User: The target is an sce7726 family protein from Xanthomonadaceae.

Target sequence: MNKLADKRIRSALKSHLARSTPVAILDEVRVHNGNAIADVVTVDEAVAHCYEIKGEGDEIRRIVRQGSFYDLAFIKTTLVTTLNHLPTATSIAPLHWGILVAMEGKSDVVFRRVRAARRSPYFNKEVALLTLWRSELISLCSGSDDQLKRLSREKLAAKIAVERPVKEITYHIGDLLVKRQTNRRWSLTM

Starting minibinder: MDLSEEELAQLEKAYKHMLQMAKKNGDDDAEKEAKAFKAIFQEFLADALGGDDDDDDDDRRRR

The two are predicted to dock like this:
């Protein structure tokens, strides 16, 4: 029987991360056209930070495949896992990934930082932009609506990537992700 | 926090892997992080042992 399943870790992780008051905390951000889904993403000062959760019963080795998608799309990635997986995690997780271990406390899940995340050396403007919805991509472009409607999402992302430096792109992605959180809260209050 | 012997073993394996990788890569910052995590393991180990001071000091006074 798993003491620390993904859903329990996710709930506790969001509470833990909220203590540092990030600008946004989002669940299940789609990457690579939905072929990968980031479990939790925080936005703080234009840094989108992906947290990937592997609970006690999960197959830890799956992070090898998932990680290439996250490294292209996010500035930082942290693996959040459990003690039974920790030795393997320290061996197979990319060196630039952070590692956070979830442990059973007396009444709640507690976290200890094993190592801090560093910036991804593989961050890619176009792949990061493809985490955005079509309407969000269009909002970052100059041009007529008729011209923009004719471009694929890939061509919209490439256009923005050519025109803007990484710092500006990461700021805009962060700002749009924050807007997603605000829109969700607005919908719930209606 | 009460960790089992198996859980303590997992923490020990983890910091040793971190030190091994840091030394292999010549990464001084990673080595500092591995040593900081080793200190966390030592705190958990001390808690599990209950701070058993008196018997060990009598038998092992050498320095």
């Amino acid at each position: 029987m798993n003491k620390l399943a993904d859903k329990r870790i996710r709930s506790a992780l969001k509470s833990h991360l909220a203590r540092s008051t990030p600008v946004a905390i989002l669940d299940e951000v789609r990457v690579h056209n939905g072929n990968a889904i980031a479990d939790v993403v925080t936005v703080d000062e234009a840094v989108a930070h992906c947290y990937e959760i592997k609970g006690e019963g999960d197959e830890i080795r799956r992070i090898v495949r998932q990680g290439s998608f996250y490294d292209l799309a996010f500035i930082k990635t942290t693996l959040v896992t459990t003690l039974n997986h920790l030795p393997t995690a320290t061996s197979i997780a990319p060196l630039h990934w952070g590692i956070l271990v979830a442990m059973e406390g007396k009444s709640d899940v507690v976290f200890r930082r094993v190592r801090a995340a560093r910036r991804s050396p593989y961050f890619n403007k176009e792949v990061a932009l493809l985490t955005l919805w079509r309407s969000e991509l269009i909002s970052l472009c100059s041009g007529s609506d008729d011209q923009l409607k004719r471009l694929s999402r890939e061509k919209l992302a490439a256009k923005i990537a050519v025109e803007r430096p990484v710092k500006e792109i990461t700021y805009h992605i962060g700002d749009l992700l924050v807007k997603r959180q605000t829109n969700r809260r607005w919908s719930l209050t209606m | 926090m009460d960790l089992s012997e198996e859980e303590l073993a997992q923490l020990e394996k983890a910091y040793k892997h971190m030190l091994q990788m840091a030394k292999k890569n010549g990464d001084d910052d990673a080595e500092k992080e591995a040593k900081a995590f080793k200190a966390i393991f030592q705190e958990f180990l001390a808690d599990a042992l209950g701070g058993d001071d008196d018997d060990d000091d009598d038998d092992r006074r050498r320095r």

Every structure and outcome here is a computed prediction, untested by experiment.

What happens when the binder takes L to A at position 11, E to K at position 33 and F to L at position 37?

Expert: Computed binding goes down sharply, so the starting design remains the parent. In it, binder L11 rests on target L83, F37 covers target L86 and V114, and E33 meets target R115 and hydrogen-bonds to the A116 backbone. The mutant has no reliable placement. Smaller hydrophobic side chains, or a lysine beside an arginine, could be responsible.

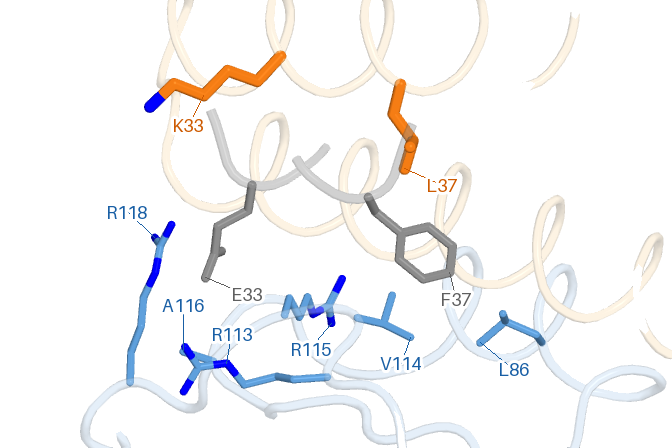
F to L at position 37 and E to K at position 33, overlaid on the parent's pose, with old side chains gray, new ones orange and target residues, including L86, V114 and R115, blue. Dashes in these pictures mark polar contacts in a single prediction; the text follows the consensus of the predictions, so the two can differ.

User: What about A to G at position 14, M to Q at position 18 and D to W at position 27?

Expert: This mutant is predicted to bind far more weakly. The parent's A14 touches target L86, M18 lies against target T90 and V114, and D27 forms a salt bridge with target R118. The new contacts are uncertain, but glycine may loosen the helix, glutamine adds polarity, and tryptophan cannot form that bridge.

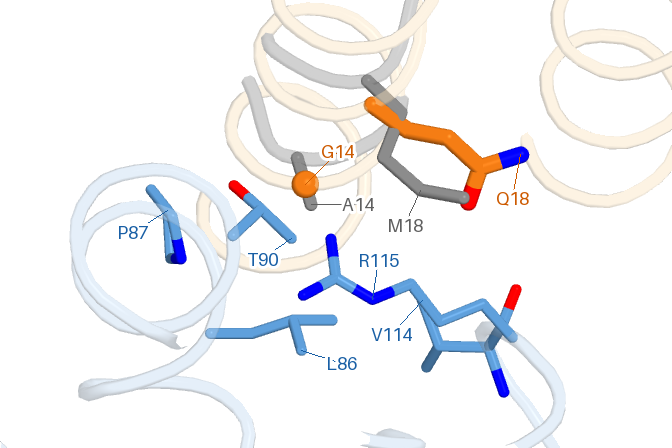
M to Q at position 18 and A to G at position 14, overlaid on the parent's pose near target L86, T90 and V114.

User: And A to S at position 14, H to W at position 17 and F to D at position 44?

Expert: These swaps are predicted to be very harmful. Binder H17 hydrogen-bonds to target T90 and the P87 backbone, while F44 leans on target M103. The mutant finds no convincing pose, perhaps because tryptophan cannot reproduce those bonds or aspartate suits a methionine neighbor poorly.

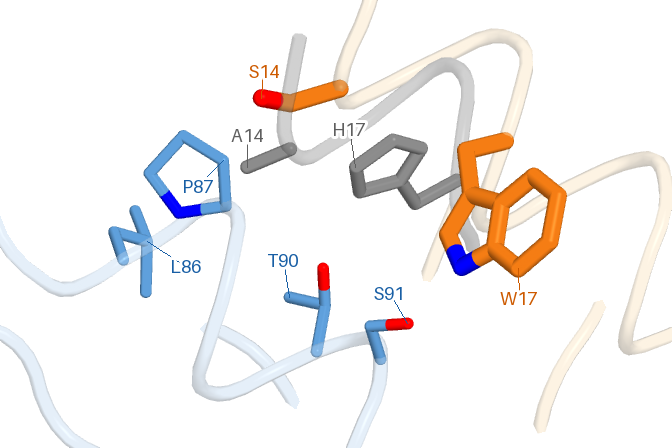
H to W at position 17 and A to S at position 14, overlaid on the parent's pose near target L86, P87 and T90.

User: How about E to Q at position 7, N to T at position 25 and I to M at position 40?

Expert: Computed binding goes up sharply, and this mutant becomes the parent. Binder I40 only grazed target R113, whereas M40 lies against target R112. Binder D27 also gains contact with target L95. Position 7 still meets target L83, and position 25 still just brushes L95. Methionine's longer reach may help, though no swap is tested alone.

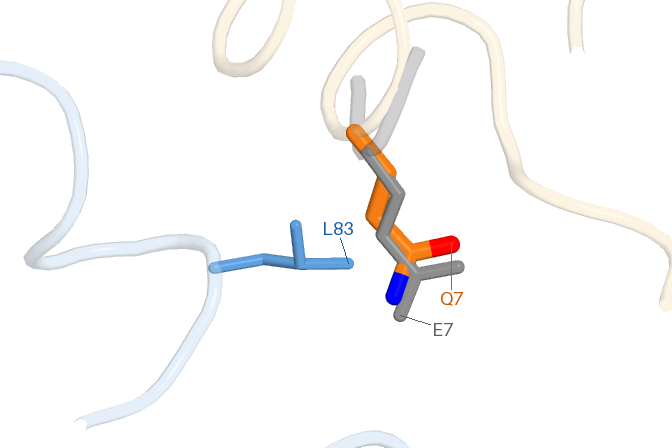
E to Q at position 7, beside target L83.

User: What do Q to Y at position 10, M to L at position 18 and F to L at position 41 do?

Expert: The mutant is predicted to bind much more weakly, and it docks differently. Position 10 leaves target L83, N84 and P87 for D71 and Y122, hydrogen-bonding to D71. Position 18 moves from target T90 and V114 to V64, and position 41 has no lasting contact in either pose. The contacts don't reveal which swap drives the move.

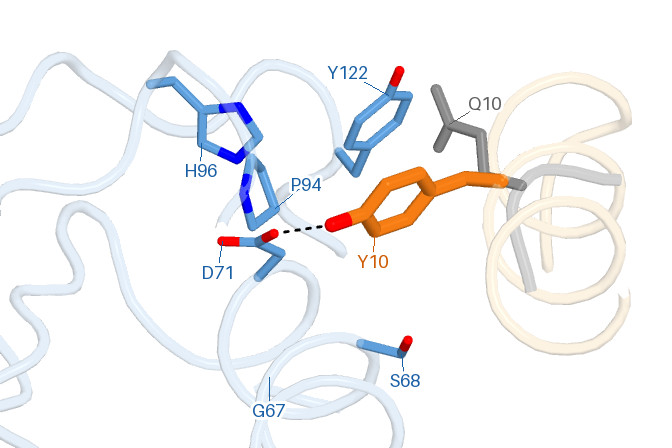
Q to Y at position 10 near target D71 and Y122, with the parent overlaid on the new pose.

User: What about H to N at position 17, A to D at position 30 and F to L at position 41?

Expert: Computed binding drops steeply, leaving no dependable pose. In the parent, H17 sits among target P87, T90 and S91, and A30 touches target L95. Aspartate would put a charge against that leucine, which is probably costly. Binder F41 has no steady target partner, but might support the binder's fold.

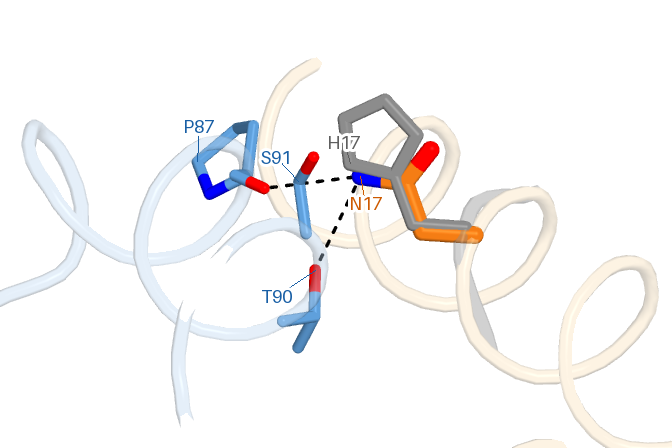
H to N at position 17, with target P87, T90 and S91.

User: And A to F at position 14, F to L at position 37 and R to K at position 62?

Expert: Together they are predicted to be very harmful. Binder A14 and F37 both meet target L86, while R62 makes no lasting contact. The mutant cannot be placed with confidence. A ring at 14 may crowd the interface, and leucine at 37 may underfill it.

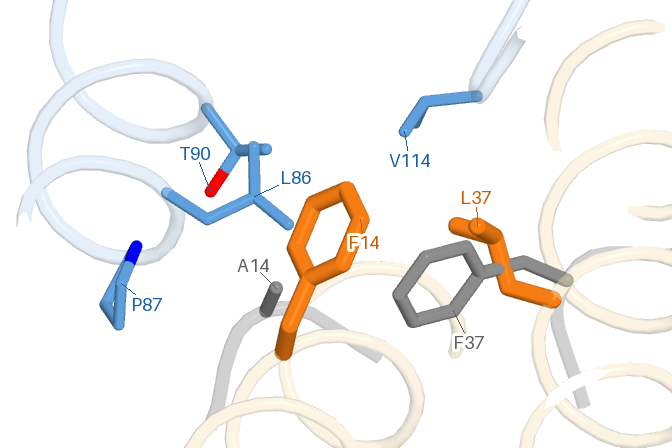
A to F at position 14 and F to L at position 37, with target L86 and V114.

User: How do L to D at position 11, M to F at position 21 and E to S at position 33 fare?

Expert: Predicted binding is far weaker, with no clear pose. The parent's L11 touches target L83, M21 skims target L95, and E33 reaches target R115 and A116 and pairs with R118. Charge beside L83, added bulk or the missing salt bridge could each contribute.

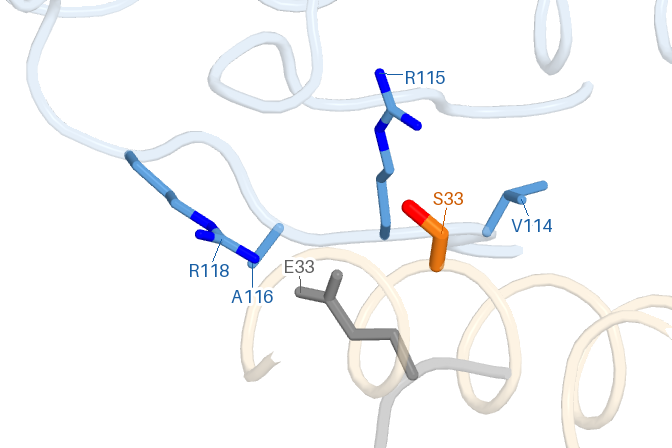
E to S at position 33, overlaid on the parent's pose near target R115, A116 and R118.

User: What about Q to I at position 10, D to S at position 29 and A to Q at position 30?

Expert: Computed binding falls a long way, and the new contacts are unresolved. Binder Q10 spans target L83, N84 and P87, D29 grazes target R118, and A30 meets target L95. Branched isoleucine may fit poorly, or glutamine may need more room than position 30 offers.

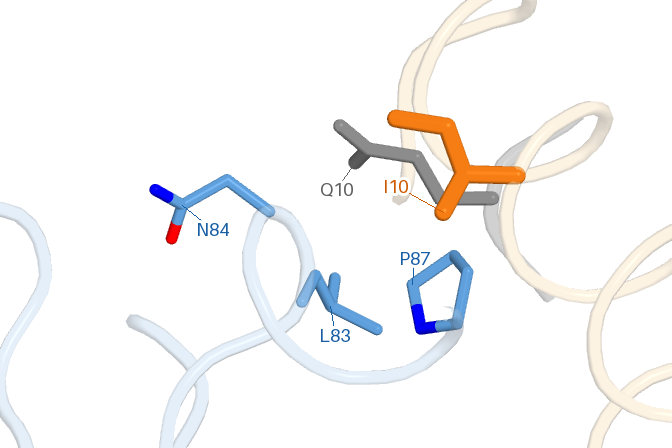
Q to I at position 10, overlaid on the parent's pose near target L83, N84 and P87.

User: And M to L at position 1, L to A at position 11 and M to F at position 18?

Expert: This mutant is expected to bind much more weakly and has no settled pose. In the parent, M1 contacts target M103 and V110, L11 target L83, and M18 target T90 and V114. All the replacements are nonpolar, suggesting that size and shape matter too.

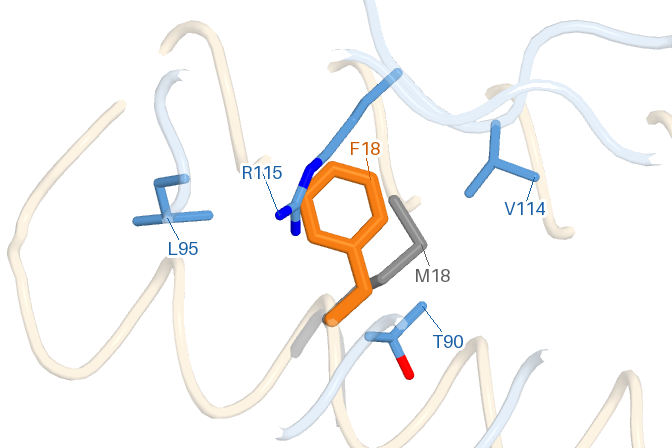
M to F at position 18, with target T90 and V114.

User: What follows from L to V at position 11, K to P at position 13 and D to E at position 27?

Expert: Computed binding goes down heavily. The parent's side chains meet target L83, P87, and L95 with R118, respectively, but the mutant's placement is unreliable. Proline is a plausible culprit because it interrupts a helix's backbone hydrogen bonds.

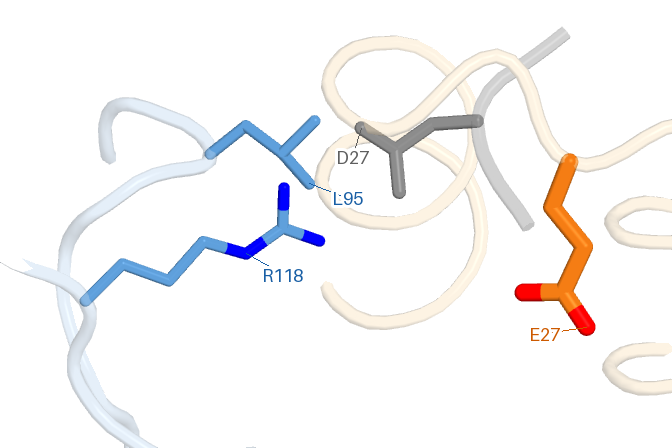
D to E at position 27, overlaid on the parent's pose near target L95 and R118.

User: How about L to F at position 3, Q to V at position 10 and M to Q at position 21?

Expert: The set is predicted to be very harmful, and no trustworthy pose emerges. Binder L3 and M21 only brush target L83 and L95, respectively, so their contacts explain little. Valine favors helices less than glutamine and may not reach across target L83, N84 and P87.

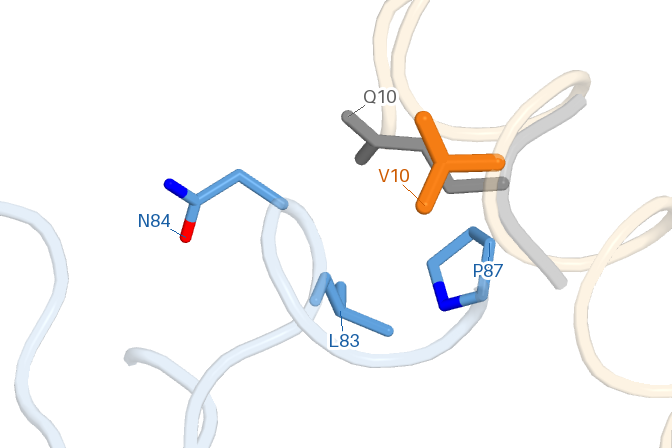
Q to V at position 10, overlaid on the parent's pose near target L83, N84 and P87.

User: What about Q to Y at position 10, K to A at position 13 and E to A at position 33?

Expert: This mutant is predicted to bind more tightly and becomes the parent. Binder Y10 keeps target L83, N84 and P87, A13 keeps P87, and F44 gains target R112. Binder A33 only skims target V114 and R115, so the former bonds to A116 and R118 appear dispensable. Tyrosine's broad ring or the helix-favoring alanines may help. The earlier loss with tyrosine probably depended on the accompanying swaps.

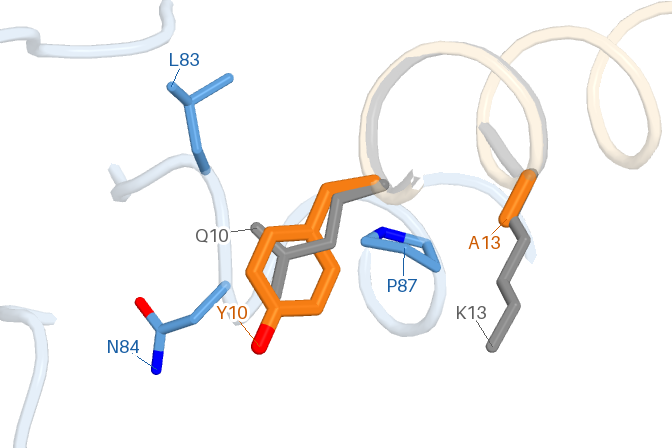
Q to Y at position 10 and K to A at position 13, with target L83, N84 and P87.

User: On this parent, what do H to N at position 17, A to D at position 30 and F to L at position 41 do?

Expert: Computed binding again goes down sharply, without a credible pose. The parent's H17 still bonds to target P87 and T90, A30 still meets target L95, and F41 still lacks a steady partner, so the same mismatches probably apply.

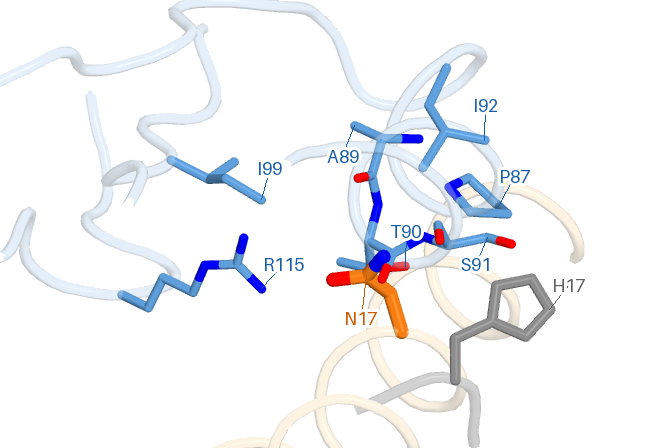
H to N at position 17, overlaid on the parent's pose near target P87, T90 and S91.

User: And A to D at position 30, F to T at position 37 and D to E at position 57?

Expert: Much weaker binding is predicted, and the pose is uncertain. Binder D57 has no stable contact, so the likelier causes are a charge facing target L95 and removal of the ring covering target L86 and V114.

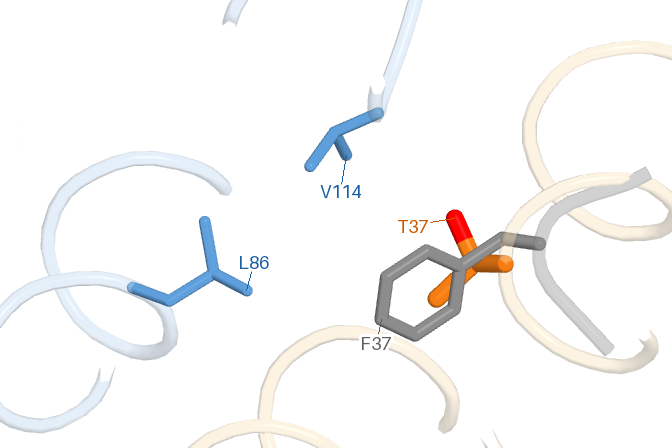
F to T at position 37, overlaid on the parent's pose near target L86 and V114.

User: What about K to L at position 16, H to N at position 17 and D to R at position 59?

Expert: Computed binding goes down. Binder N17 keeps the hydrogen bonds to target P87 and T90 but loses histidine's packing against P87 and S91. Positions 16 and 59 make no steady contact before or after, and binder T25 gains target L95. This suggests the ring matters beyond its hydrogen bonds, though the swap isn't isolated.

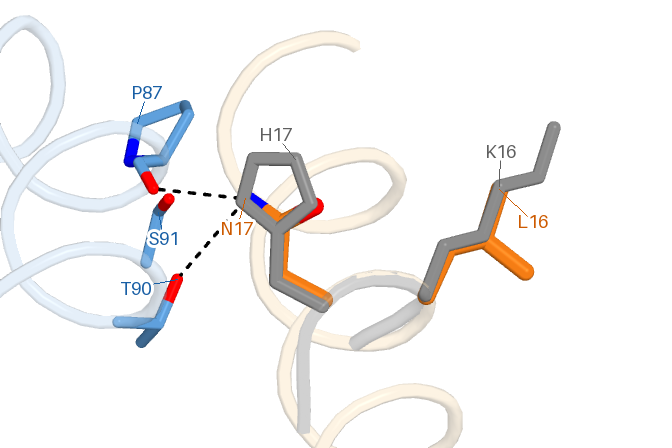
H to N at position 17 and K to L at position 16, with target P87, T90 and S91.

User: How do H to N at position 17, F to T at position 37 and A to Y at position 48 fare?

Expert: They are predicted to be very harmful. Binder N17 retains only its hydrogen bonds, T37 loses target L86 and scarcely reaches V114, and position 48 stays unengaged. Binder A30 and F44 lose target L95 and R112, respectively. A new salt bridge from binder D29 to target R118 apparently cannot replace the lost packing.

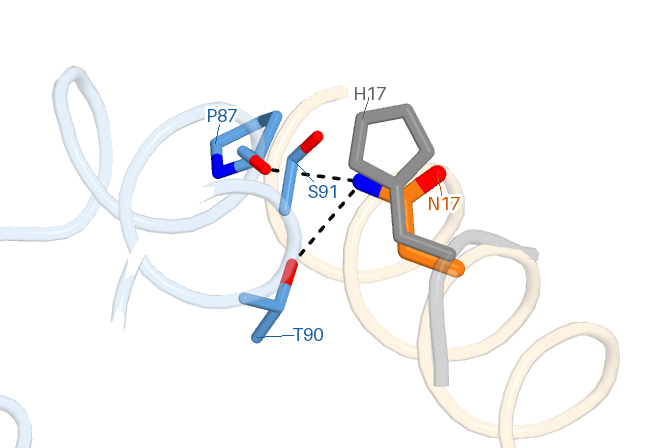
H to N at position 17, beside target P87, T90 and S91.

User: And T to F at position 25, F to L at position 37 and M to W at position 40?

Expert: The mutant is predicted to bind far more weakly. Binder F25 now rests on target L95, W40 adds target M103 to R112, and D29 pairs with target R118. However, binder L37 keeps target V114 but loses L86, A30 loses target L95, and F44 loses target M103. The new rings may simply displace existing contacts.

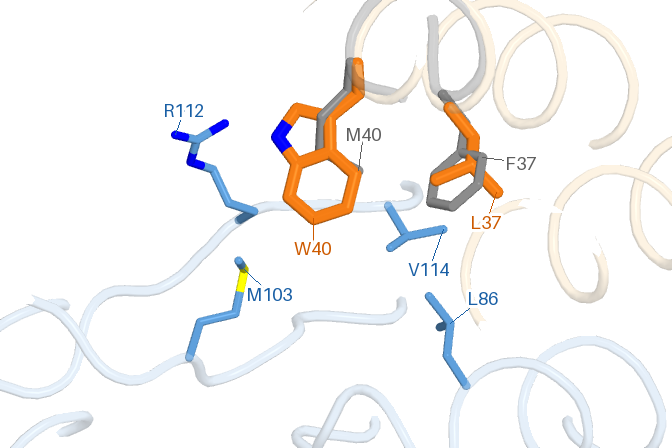
M to W at position 40 and F to L at position 37, with target L86, M103, R112 and V114.

User: Which design is best overall?

Expert: It combines E to Q at position 7, N to T at position 25 and I to M at position 40 with Q to Y at position 10, K to A at position 13 and E to A at position 33. It is predicted to bind far more tightly than the start, with a confidently modelled interface.

Its sequence: MDLSEEQLAYLEAAYKHMLQMAKKTGDDDAEKAAKAFKAMFQEFLADALGGDDDDDDDDRRRR

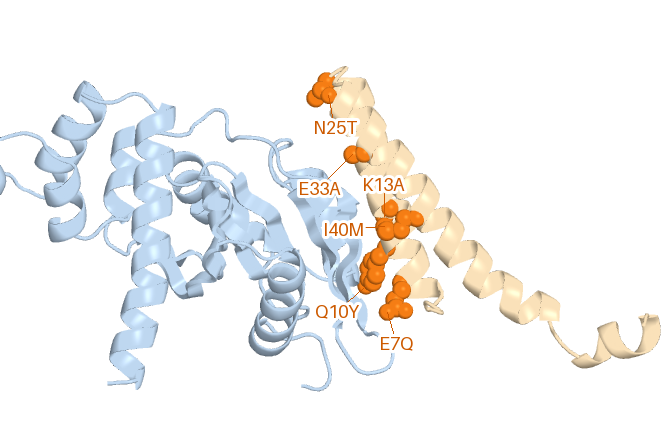
The whole final complex, with the target pale blue, the binder pale orange and side chains that differ from the start as orange spheres.

User: What does this target want from a binder?

Expert: The predictions favor a closely fitted, largely nonpolar face, though individual roles are inferred from grouped swaps. On the binder's first helix, Q7, Y10 and L11 gather around target L83, small A13 and A14 meet target P87 and L86, and flexible M18 covers target T90 and V114. Binder H17 supplies both ring packing and hydrogen bonds at target P87 and T90.

In the loop, acidic D27 pairs with target R118. The second helix offers small A30 to target L95, aromatic F37 to target L86 and V114, long M40 to target R112, and aromatic F44 to target M103 and R112.

The predictions disfavor mutants that put aspartate at 11, 30 or 44, shrink 11 or 37, replace A14, H17 or M18, or place proline within the first helix.